Scientist: An arginine stands out among the hydrophobic residues at the C-terminal end of our target, the antitoxin Xre/MbcA/ParS-like toxin-binding domain-containing protein from Vibrio ishigakensis.

The target sequence is: MQSQLDKSIQILSTWGANASQVEAILTSEFIQSELETRTKHIIAIQECLELLFSEQKRRVEFMAKKNKSALFPTKKPLEIISSGSLHDLEEVHAKVRSMVCI

The starting minibinder, 94 residues long, is: STLRERLIREFAPPGAADVEYNPFAFASGDEWIDAVEERLRSGSPEEREVIIEILRDLRDYLGRAIRVFADEATDEVRDYRRRFARVERILAAA

Computed backbone of the complex, before any changes:
């Protein structure tokens, strides 16, 4: 668990999340099972991005900067996740997962 | 543009022109493989060699996706395995 939490924090930071955003998504006040679920989603999103983009710069651009996808027409994916809602995290994961192979 | 780039673009689904990432992520799967398999039969010897390279890369992409999602018991992962096996059969026959 702790190594997956550290990995998830590193992934969020790599996408450009600041300390306040990281705290909203992975607060120490969540019980263990909630943190496990959230870290699994974050790690899975990054795994999908690694299939989709060979360069980390492109993965960061997709998550936090420029995004041409119709799946995220109003808010950037990191912005959506930063709400701290599990539903929002799950929705971003499902959308990114849907891009991997058709 | 190269012959490879032209062939990938020819089989790309409508609206895929702006894709800056792995072109196989937007492949429609079975329909895309159908089109590529037909060109393998009908194309020039030069096109045949490039299509074989394209199919090897598709196999590698599918192999990576299968490994990443190995723990999922979903229709998507079953489709990945089926398409992987199909591409291997096409390559073996080529």
């Amino acid at each position: 668990m702790q190594s997956q939490l550290d990995k998830s924090i590193q992934i969020l930071s790599t996408w450009g999340a600041n300390a306040s955003q990281v705290e909203a998504i992975l607060t120490s006040e969540f019980i263990q099972s909630e943190l496990e679920t959230r870290t699994k989603h974050i790690i899975a999103i990054q795994e999908c991005l690694e299939l989709l983009f060979s360069e980390q710069k492109r993965r960061v651009e997709f998550m936090a900067k420029k995004n041409k996808s119709a799946l995220f027409p109003t808010k950037k994916p990191l912005e959506i996740i930063s709400s701290g809602s599990l539903h929002d995290l799950e929705e971003v994961h499902a959308k990114v997962r849907s891009m991997v192979c058709i | 543009s190269t012959l490879r780039e032209r062939l990938i673009r020819e089989f790309a689904p409508p609206g895929a022109a702006d894709v800056e990432y792995n072109p196989f992520a937007f492949a429609s799967g079975d329909e895309w493989i159908d089109a590529v398999e037909e060109r393998l039969r009908s194309g020039s010897p030069e096109e045949r060699e490039v299509i074989i390279e394209i199919l090897r890369d598709l196999r590698d992409y599918l192999g990576r996706a299968i490994r990443v999602f190995a723990d999922e018991a979903t229709d998507e992962v079953r489709d990945y395995r089926r398409r992987f096996a199909r591409v291997e059969r096409i390559l073996a026959a080529a």

How do they meet?

Colleague: Every structure and binding change here comes from computation, not observation. The binder's Glu72 and Tyr80 engage that arginine, the target's Arg97. Its Tyr61, Val68 and Phe69 cover the target's Leu51, its Tyr21 rests on Phe53 and Met99, and its Arg83 hydrogen-bonds to the backbone of Ile102.

Scientist: Mutations are always in the binder, and the best design so far is the template. The first trial, E72M, replaces a loop glutamate salt-bridged to the target's Arg97. What does that do to binding?

Colleague: Predicted binding weakens, with no reliable pose. Methionine has similar reach but no charge, so losing the salt bridge is the likely cost.

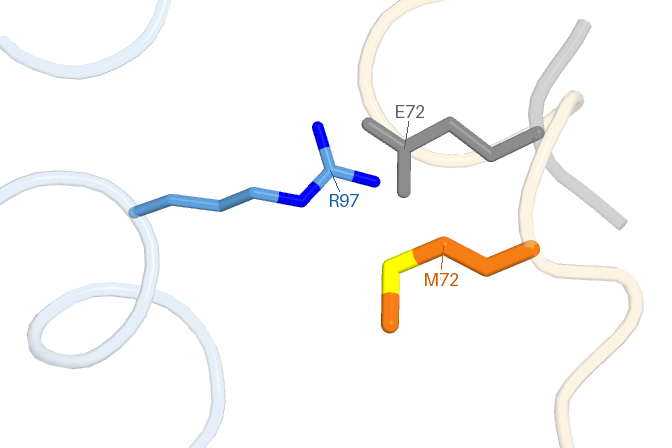
E72M beside Arg97, with the old side chain gray, the new one orange and target residues blue. Each close-up shows one of several predicted models, with close polar atoms joined by dashes; the discussion ignores those that don't recur across predictions.

Scientist: Ala65, in helix 3, grazes the target's Leu51. Does A65G enhance affinity?

Colleague: No, predicted affinity falls sharply, and the pose is uncertain. Glycine removes a hydrophobic methyl and may loosen the helix.

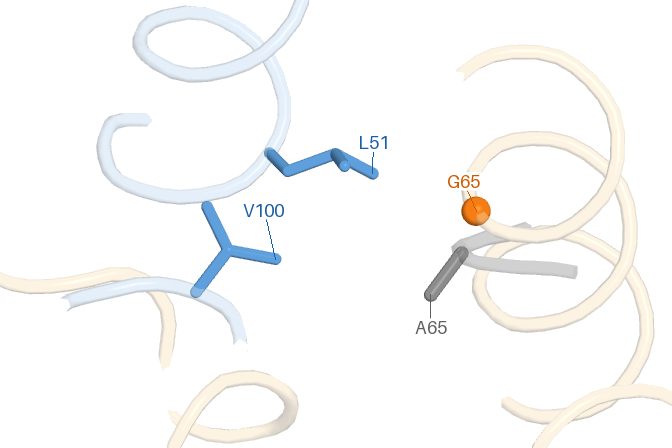
A65G with the target's Leu51 and Val100.

Scientist: Asn22, in a loop, brushes the target's Leu52. Does N22L increase binding, decrease it or leave it unchanged?

Colleague: A large decrease is predicted, without a dependable pose. Asparagine's polar side chain often shapes turns, which leucine may fail to do.

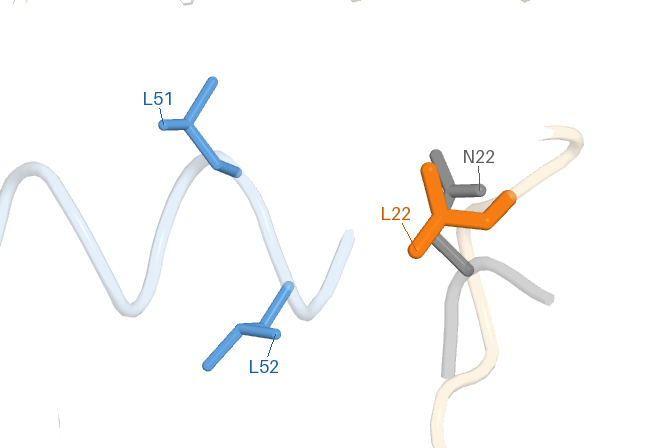
N22L with the target's Leu51 and Leu52.

Scientist: Glu20, in that loop, forms a salt bridge with the target's Lys68. What follows from E20K?

Colleague: Computed binding is about unchanged. The lysine only skims the target's Phe53 and Arg58, so the old bridge seems dispensable.

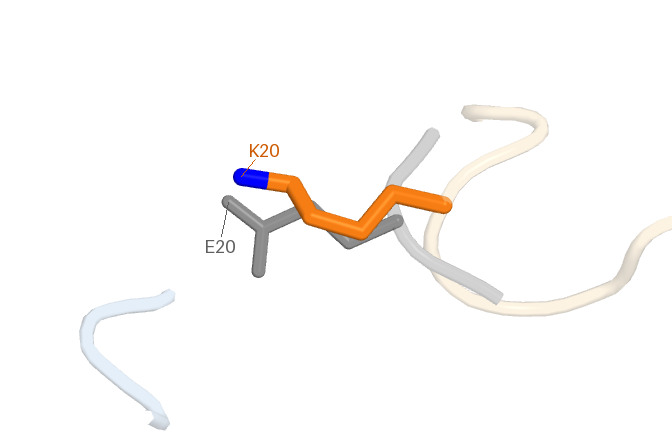
E20K, with the old binder laid onto the new pose and no target residue close enough to draw.

Scientist: N22K/S28I changes two loop residues that lightly touch the target's Leu52 and Ile102, respectively. Is affinity enhanced?

Colleague: No, it is predicted to diminish, and no trustworthy pose emerges. A second loss involving Asn22 fits a role in loop shape, but either mutation could be responsible.

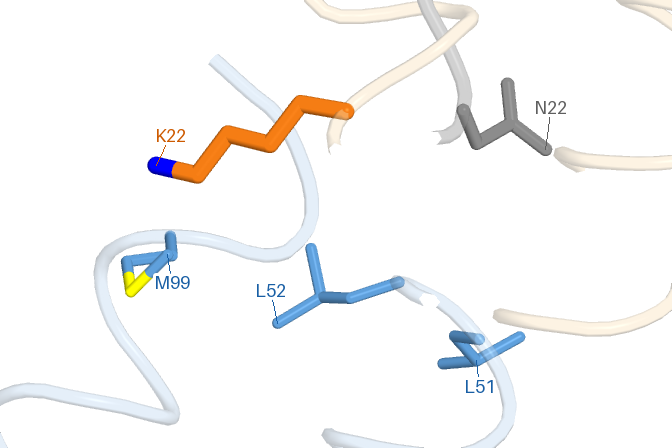
N22K laid onto the earlier design's pose, with the target's Leu51, Leu52 and Met99.

Scientist: Glu76, in helix 4, just reaches the target's Arg97. How would you classify E76H?

Colleague: Decreased, by prediction, with the pose unresolved. Even a loosely placed negative charge may help near arginine, and histidine lacks one.

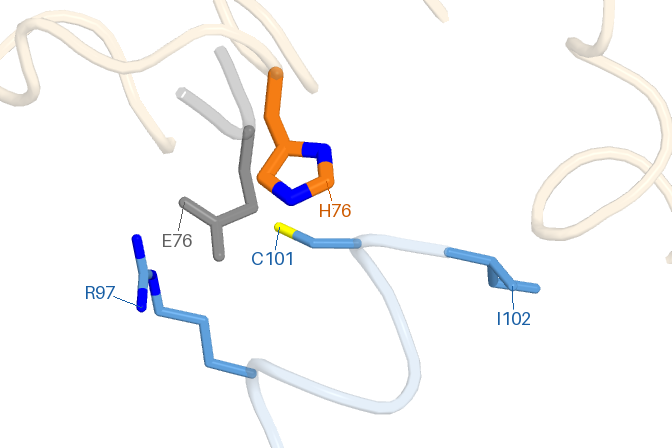
E76H with the target's Arg97, Cys101 and Ile102.

Scientist: Its neighbor Val77 makes no lasting target contact. What is the consequence of V77E?

Colleague: Modelled binding becomes weaker, and the placement is doubtful. The contacts don't explain this one.

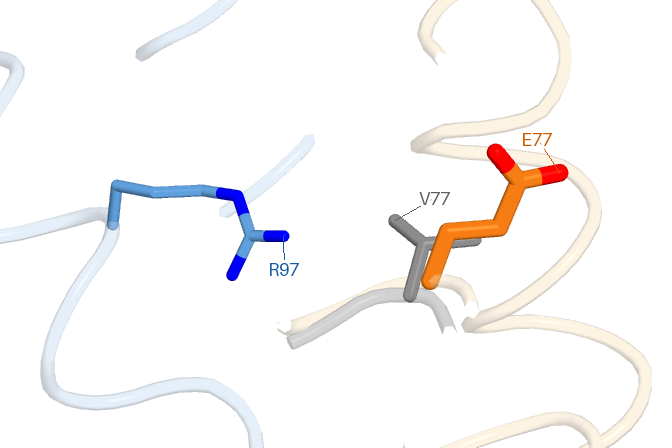
V77E laid onto the earlier design's pose, with the target's Arg97.

Scientist: Gly29, in helix 2, sits at the fringe of the target's Ile102. Does G29I improve on the template?

Colleague: No, expected affinity drops, with no convincing pose. There may be too little room for a branched side chain.

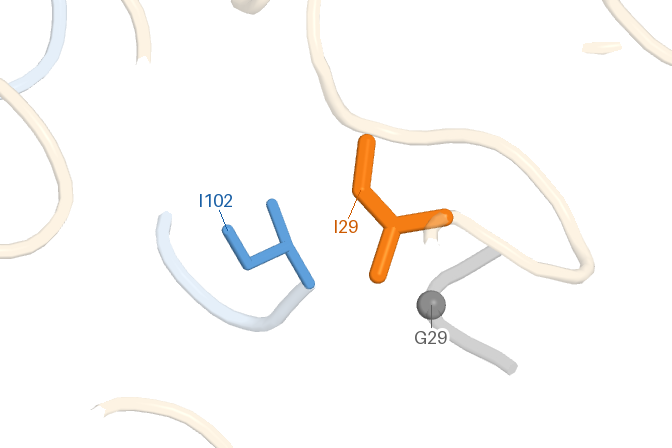
G29I with the target's Ile102.

Scientist: Back to Ala65 and its light contact with the target's Leu51. Which way does A65E move binding?

Colleague: Far down in the prediction, again without a settled pose. A carboxylate against leucine would probably give up water and find no partner.

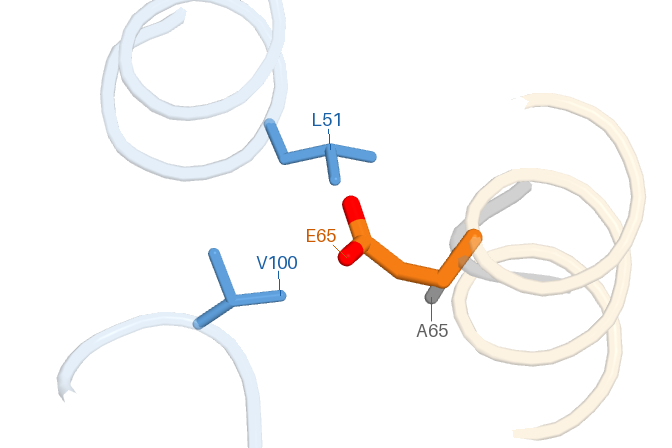
A65E laid onto the earlier design's pose, with the target's Leu51 and Val100.

Scientist: A65V/F69L changes that alanine along with Phe69, also in helix 3, which packs against the target's Cys48, Leu51, Arg97 and Val100. What happens?

Colleague: Predicted binding stays about level, so the template stands. Val65 packs against Leu51 and Val100, Leu69 keeps only Arg97, and the binder's Ala25 gains a backbone hydrogen bond with Ile102. These gains may offset the lost ring.

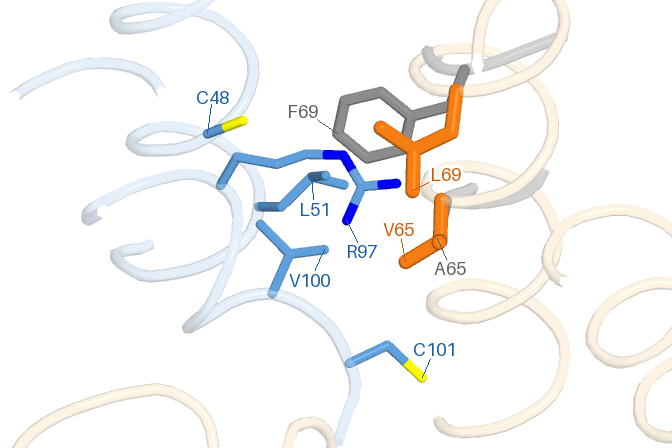
A65V/F69L with the target's Cys48, Leu51, Arg97, Val100 and Cys101.

Scientist: A65I/E72Y replaces the alanine near the target's Leu51 and the glutamate bridging to Arg97. Is affinity higher?

Colleague: No, it is computed to be lower. Ile65 nestles against Leu51 and Val100, while Tyr72 finds no stable partner. The lost bridge is a plausible cause, as with E72M, though isoleucine's share is unknown.

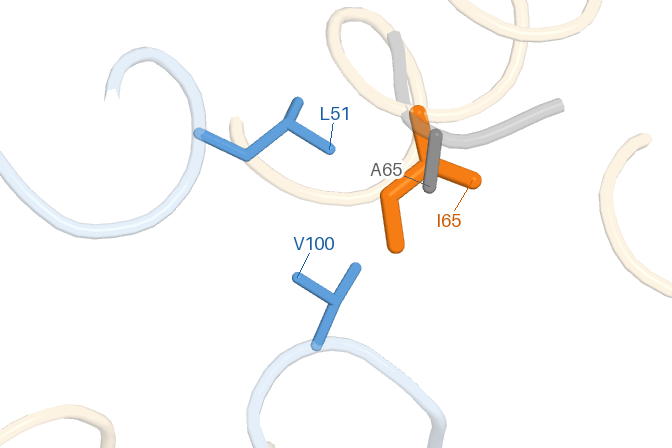
A65I with the target's Leu51 and Val100.

Scientist: Loop residue Ala25 grazes the target's Met99, Cys101 and Ile102, and Arg64 in helix 3 grazes Leu51. How does A25W/R64K rate?

Colleague: Predicted binding decreases, and the pose is unreliable. Tryptophan might crowd the target's tail, but the two effects cannot be separated.

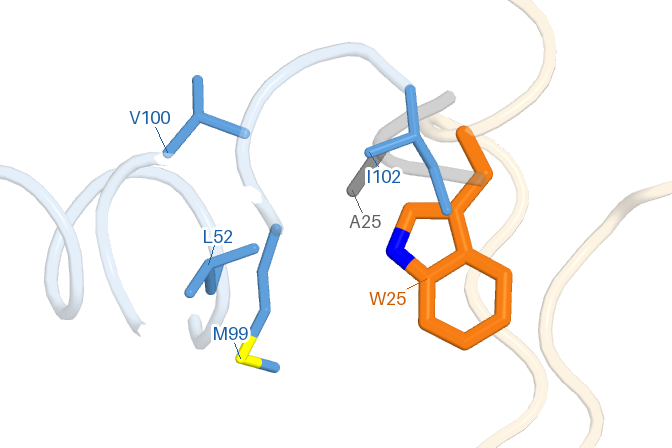
A25W with the target's Leu52, Met99, Val100 and Ile102.

Scientist: Loop residue Val19 has no regular target contact, and Tyr80 in helix 4 hydrogen-bonds to the target's Arg97. What does V19G/Y80L do?

Colleague: Predicted binding becomes stronger, and this is the new template. The pose shifts: Leu80 packs against Ile102, Gly19 brushes Arg58, and the binder's Ala65 settles onto Leu51, although its Tyr61 loses a hydrogen bond to the Val100 backbone. Leucine may suit the hydrophobic tail and glycine may free the loop, but neither is tested alone.

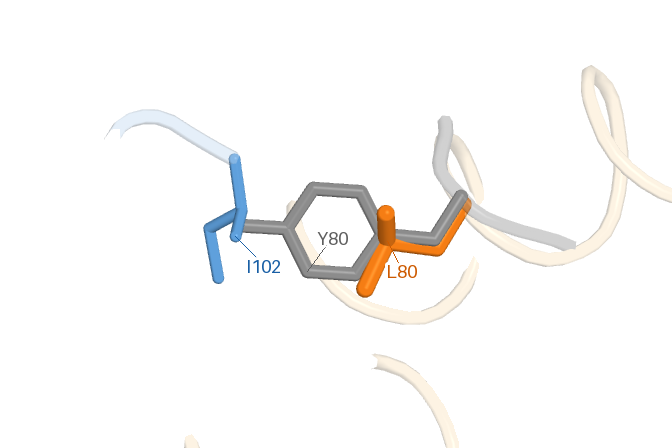
Y80L with the target's Ile102, the old binder laid onto the new pose.

Scientist: Phe69 now contacts the target's Cys48, Leu51, Arg97, Val100 and Ile102. Does F69L alone enhance affinity?

Colleague: No, modelled affinity is diminished. In a shifted pose, Leu69 contacts Arg97, Val100 and Cys101, with a backbone hydrogen bond to Arg97, but misses Leu51. The binder's Ala65 and Leu80 also lose their packing, and gains at its Asn22, Phe26 and Tyr61 apparently don't compensate. Leucine seems too small, at least with alanine at 65.

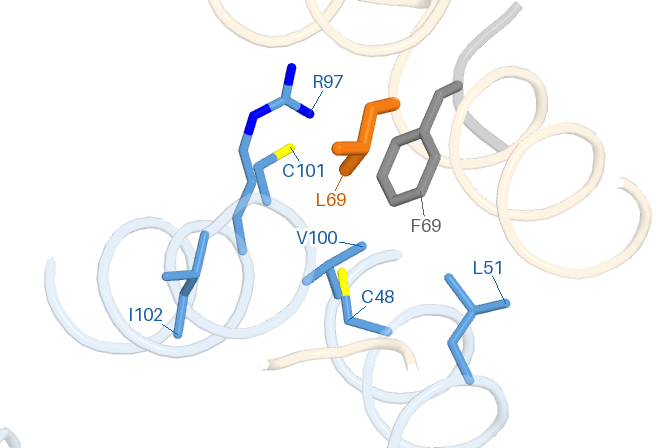
F69L with the target's Cys48, Leu51, Arg97, Val100, Cys101 and Ile102.

Scientist: And how would you classify F69V, replacing the same ring?

Colleague: As a predicted decrease. The pose moves, and Val69 keeps to Arg97 and Cys101, also with a backbone hydrogen bond. The binder's Glu20, Tyr21 and Asn22 gain contacts, but Ala65 and Leu80 again lose theirs. The ring's reach across the patch probably matters.

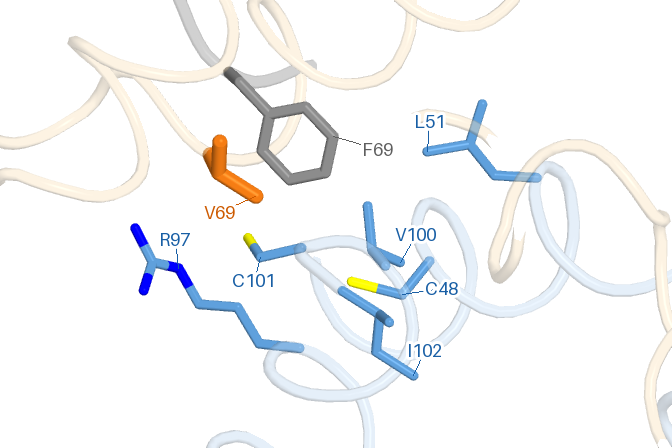
F69V with the target's Cys48, Leu51, Arg97, Val100, Cys101 and Ile102.

Scientist: Phe24, in a loop, has no persistent target contact. What effect does F24E have?

Colleague: Binding is predicted to strengthen, so this becomes the template. Glu24 lies against the target's Ala70, and the pose shifts. The binder's Pro14 packs against Ile102, while its Gly15 and Tyr21 hydrogen-bond to the backbones of Leu52 and Met99, respectively. Its Tyr21 leaves Phe53, Asn22 loses a backbone bond to Leu52, and Phe69 leaves Cys48. With no salt bridge from Glu24, the benefit may come from reseating the loop.

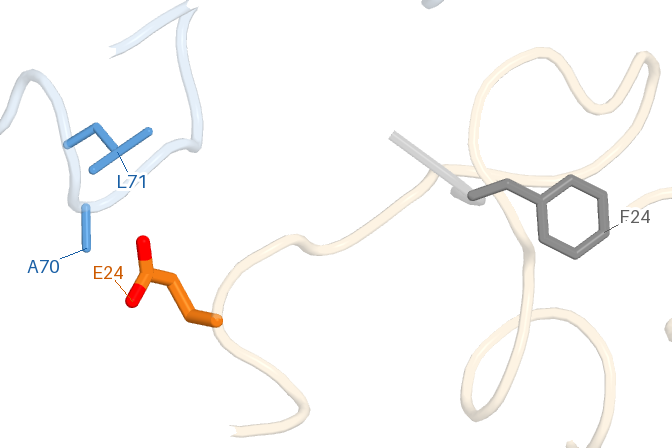
F24E with the target's Ala70 and Leu71, the old binder laid onto the new pose.

Scientist: Glu76 now forms a salt bridge with the target's Arg97 and packs against Cys101. Does E76K enhance affinity?

Colleague: No, predicted affinity is greatly diminished. Lys76 still touches Cys101 but puts a positive charge beside Arg97. The binder's Phe69 gains contact with Arg97, while its Leu80 loses Cys101. Repulsion replacing attraction is the likely cause, consistent with E76H.

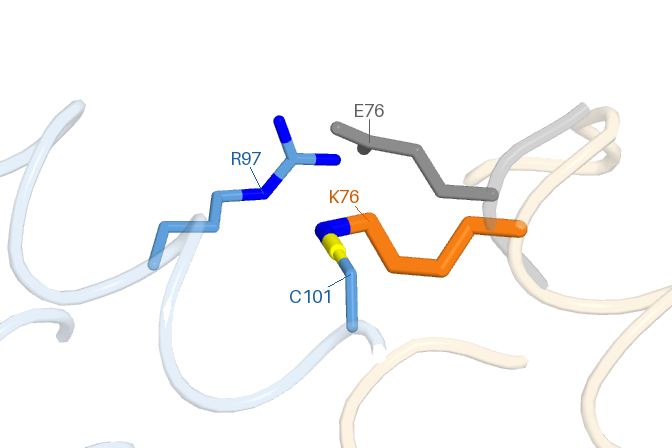
E76K with the target's Arg97 and Cys101.

Scientist: Which design is best overall?

Colleague: The one carrying V19G/F24E/Y80L, predicted to bind far better than the start, with a confidently modelled interface.

Its sequence is: STLRERLIREFAPPGAADGEYNPEAFASGDEWIDAVEERLRSGSPEEREVIIEILRDLRDYLGRAIRVFADEATDEVRDLRRRFARVERILAAA

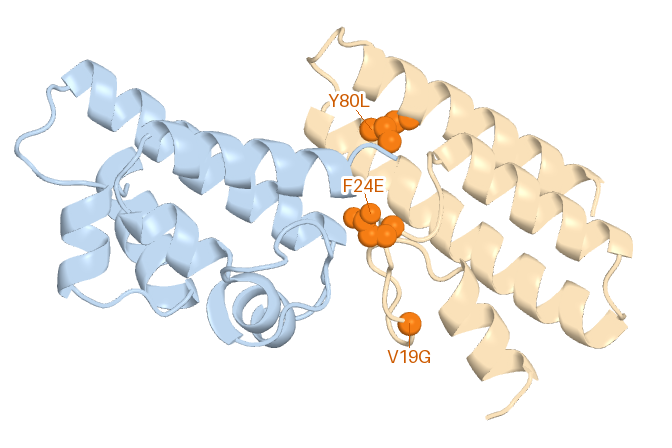
The final complex, with the target pale blue, the binder pale orange and side chains differing from the start as orange spheres.

Scientist: So what does this target want from a binder?

Colleague: The predictions favor hydrophobic cover for its Leu51 and Val100, supplied by the binder's Tyr61, Ala65, Val68 and Phe69, and two acids, Glu72 and Glu76, for its Arg97. The target's tail takes packing from Pro14 and Leu80, and backbone hydrogen bonds from Tyr61 and Arg83. In the binder's loop, Gly15, Tyr21 and Pro23 hold the target's Leu52 and Met99, and glutamate is preferred to phenylalanine at 24.

On the binder, the predictions argue against removing or reversing the charge at 72 or 76, shrinking Phe69 on its own, and placing glycine or glutamate at 65. They also disfavor leucine at 22, isoleucine at 29 and glutamate at 77, though the reasons there are less certain.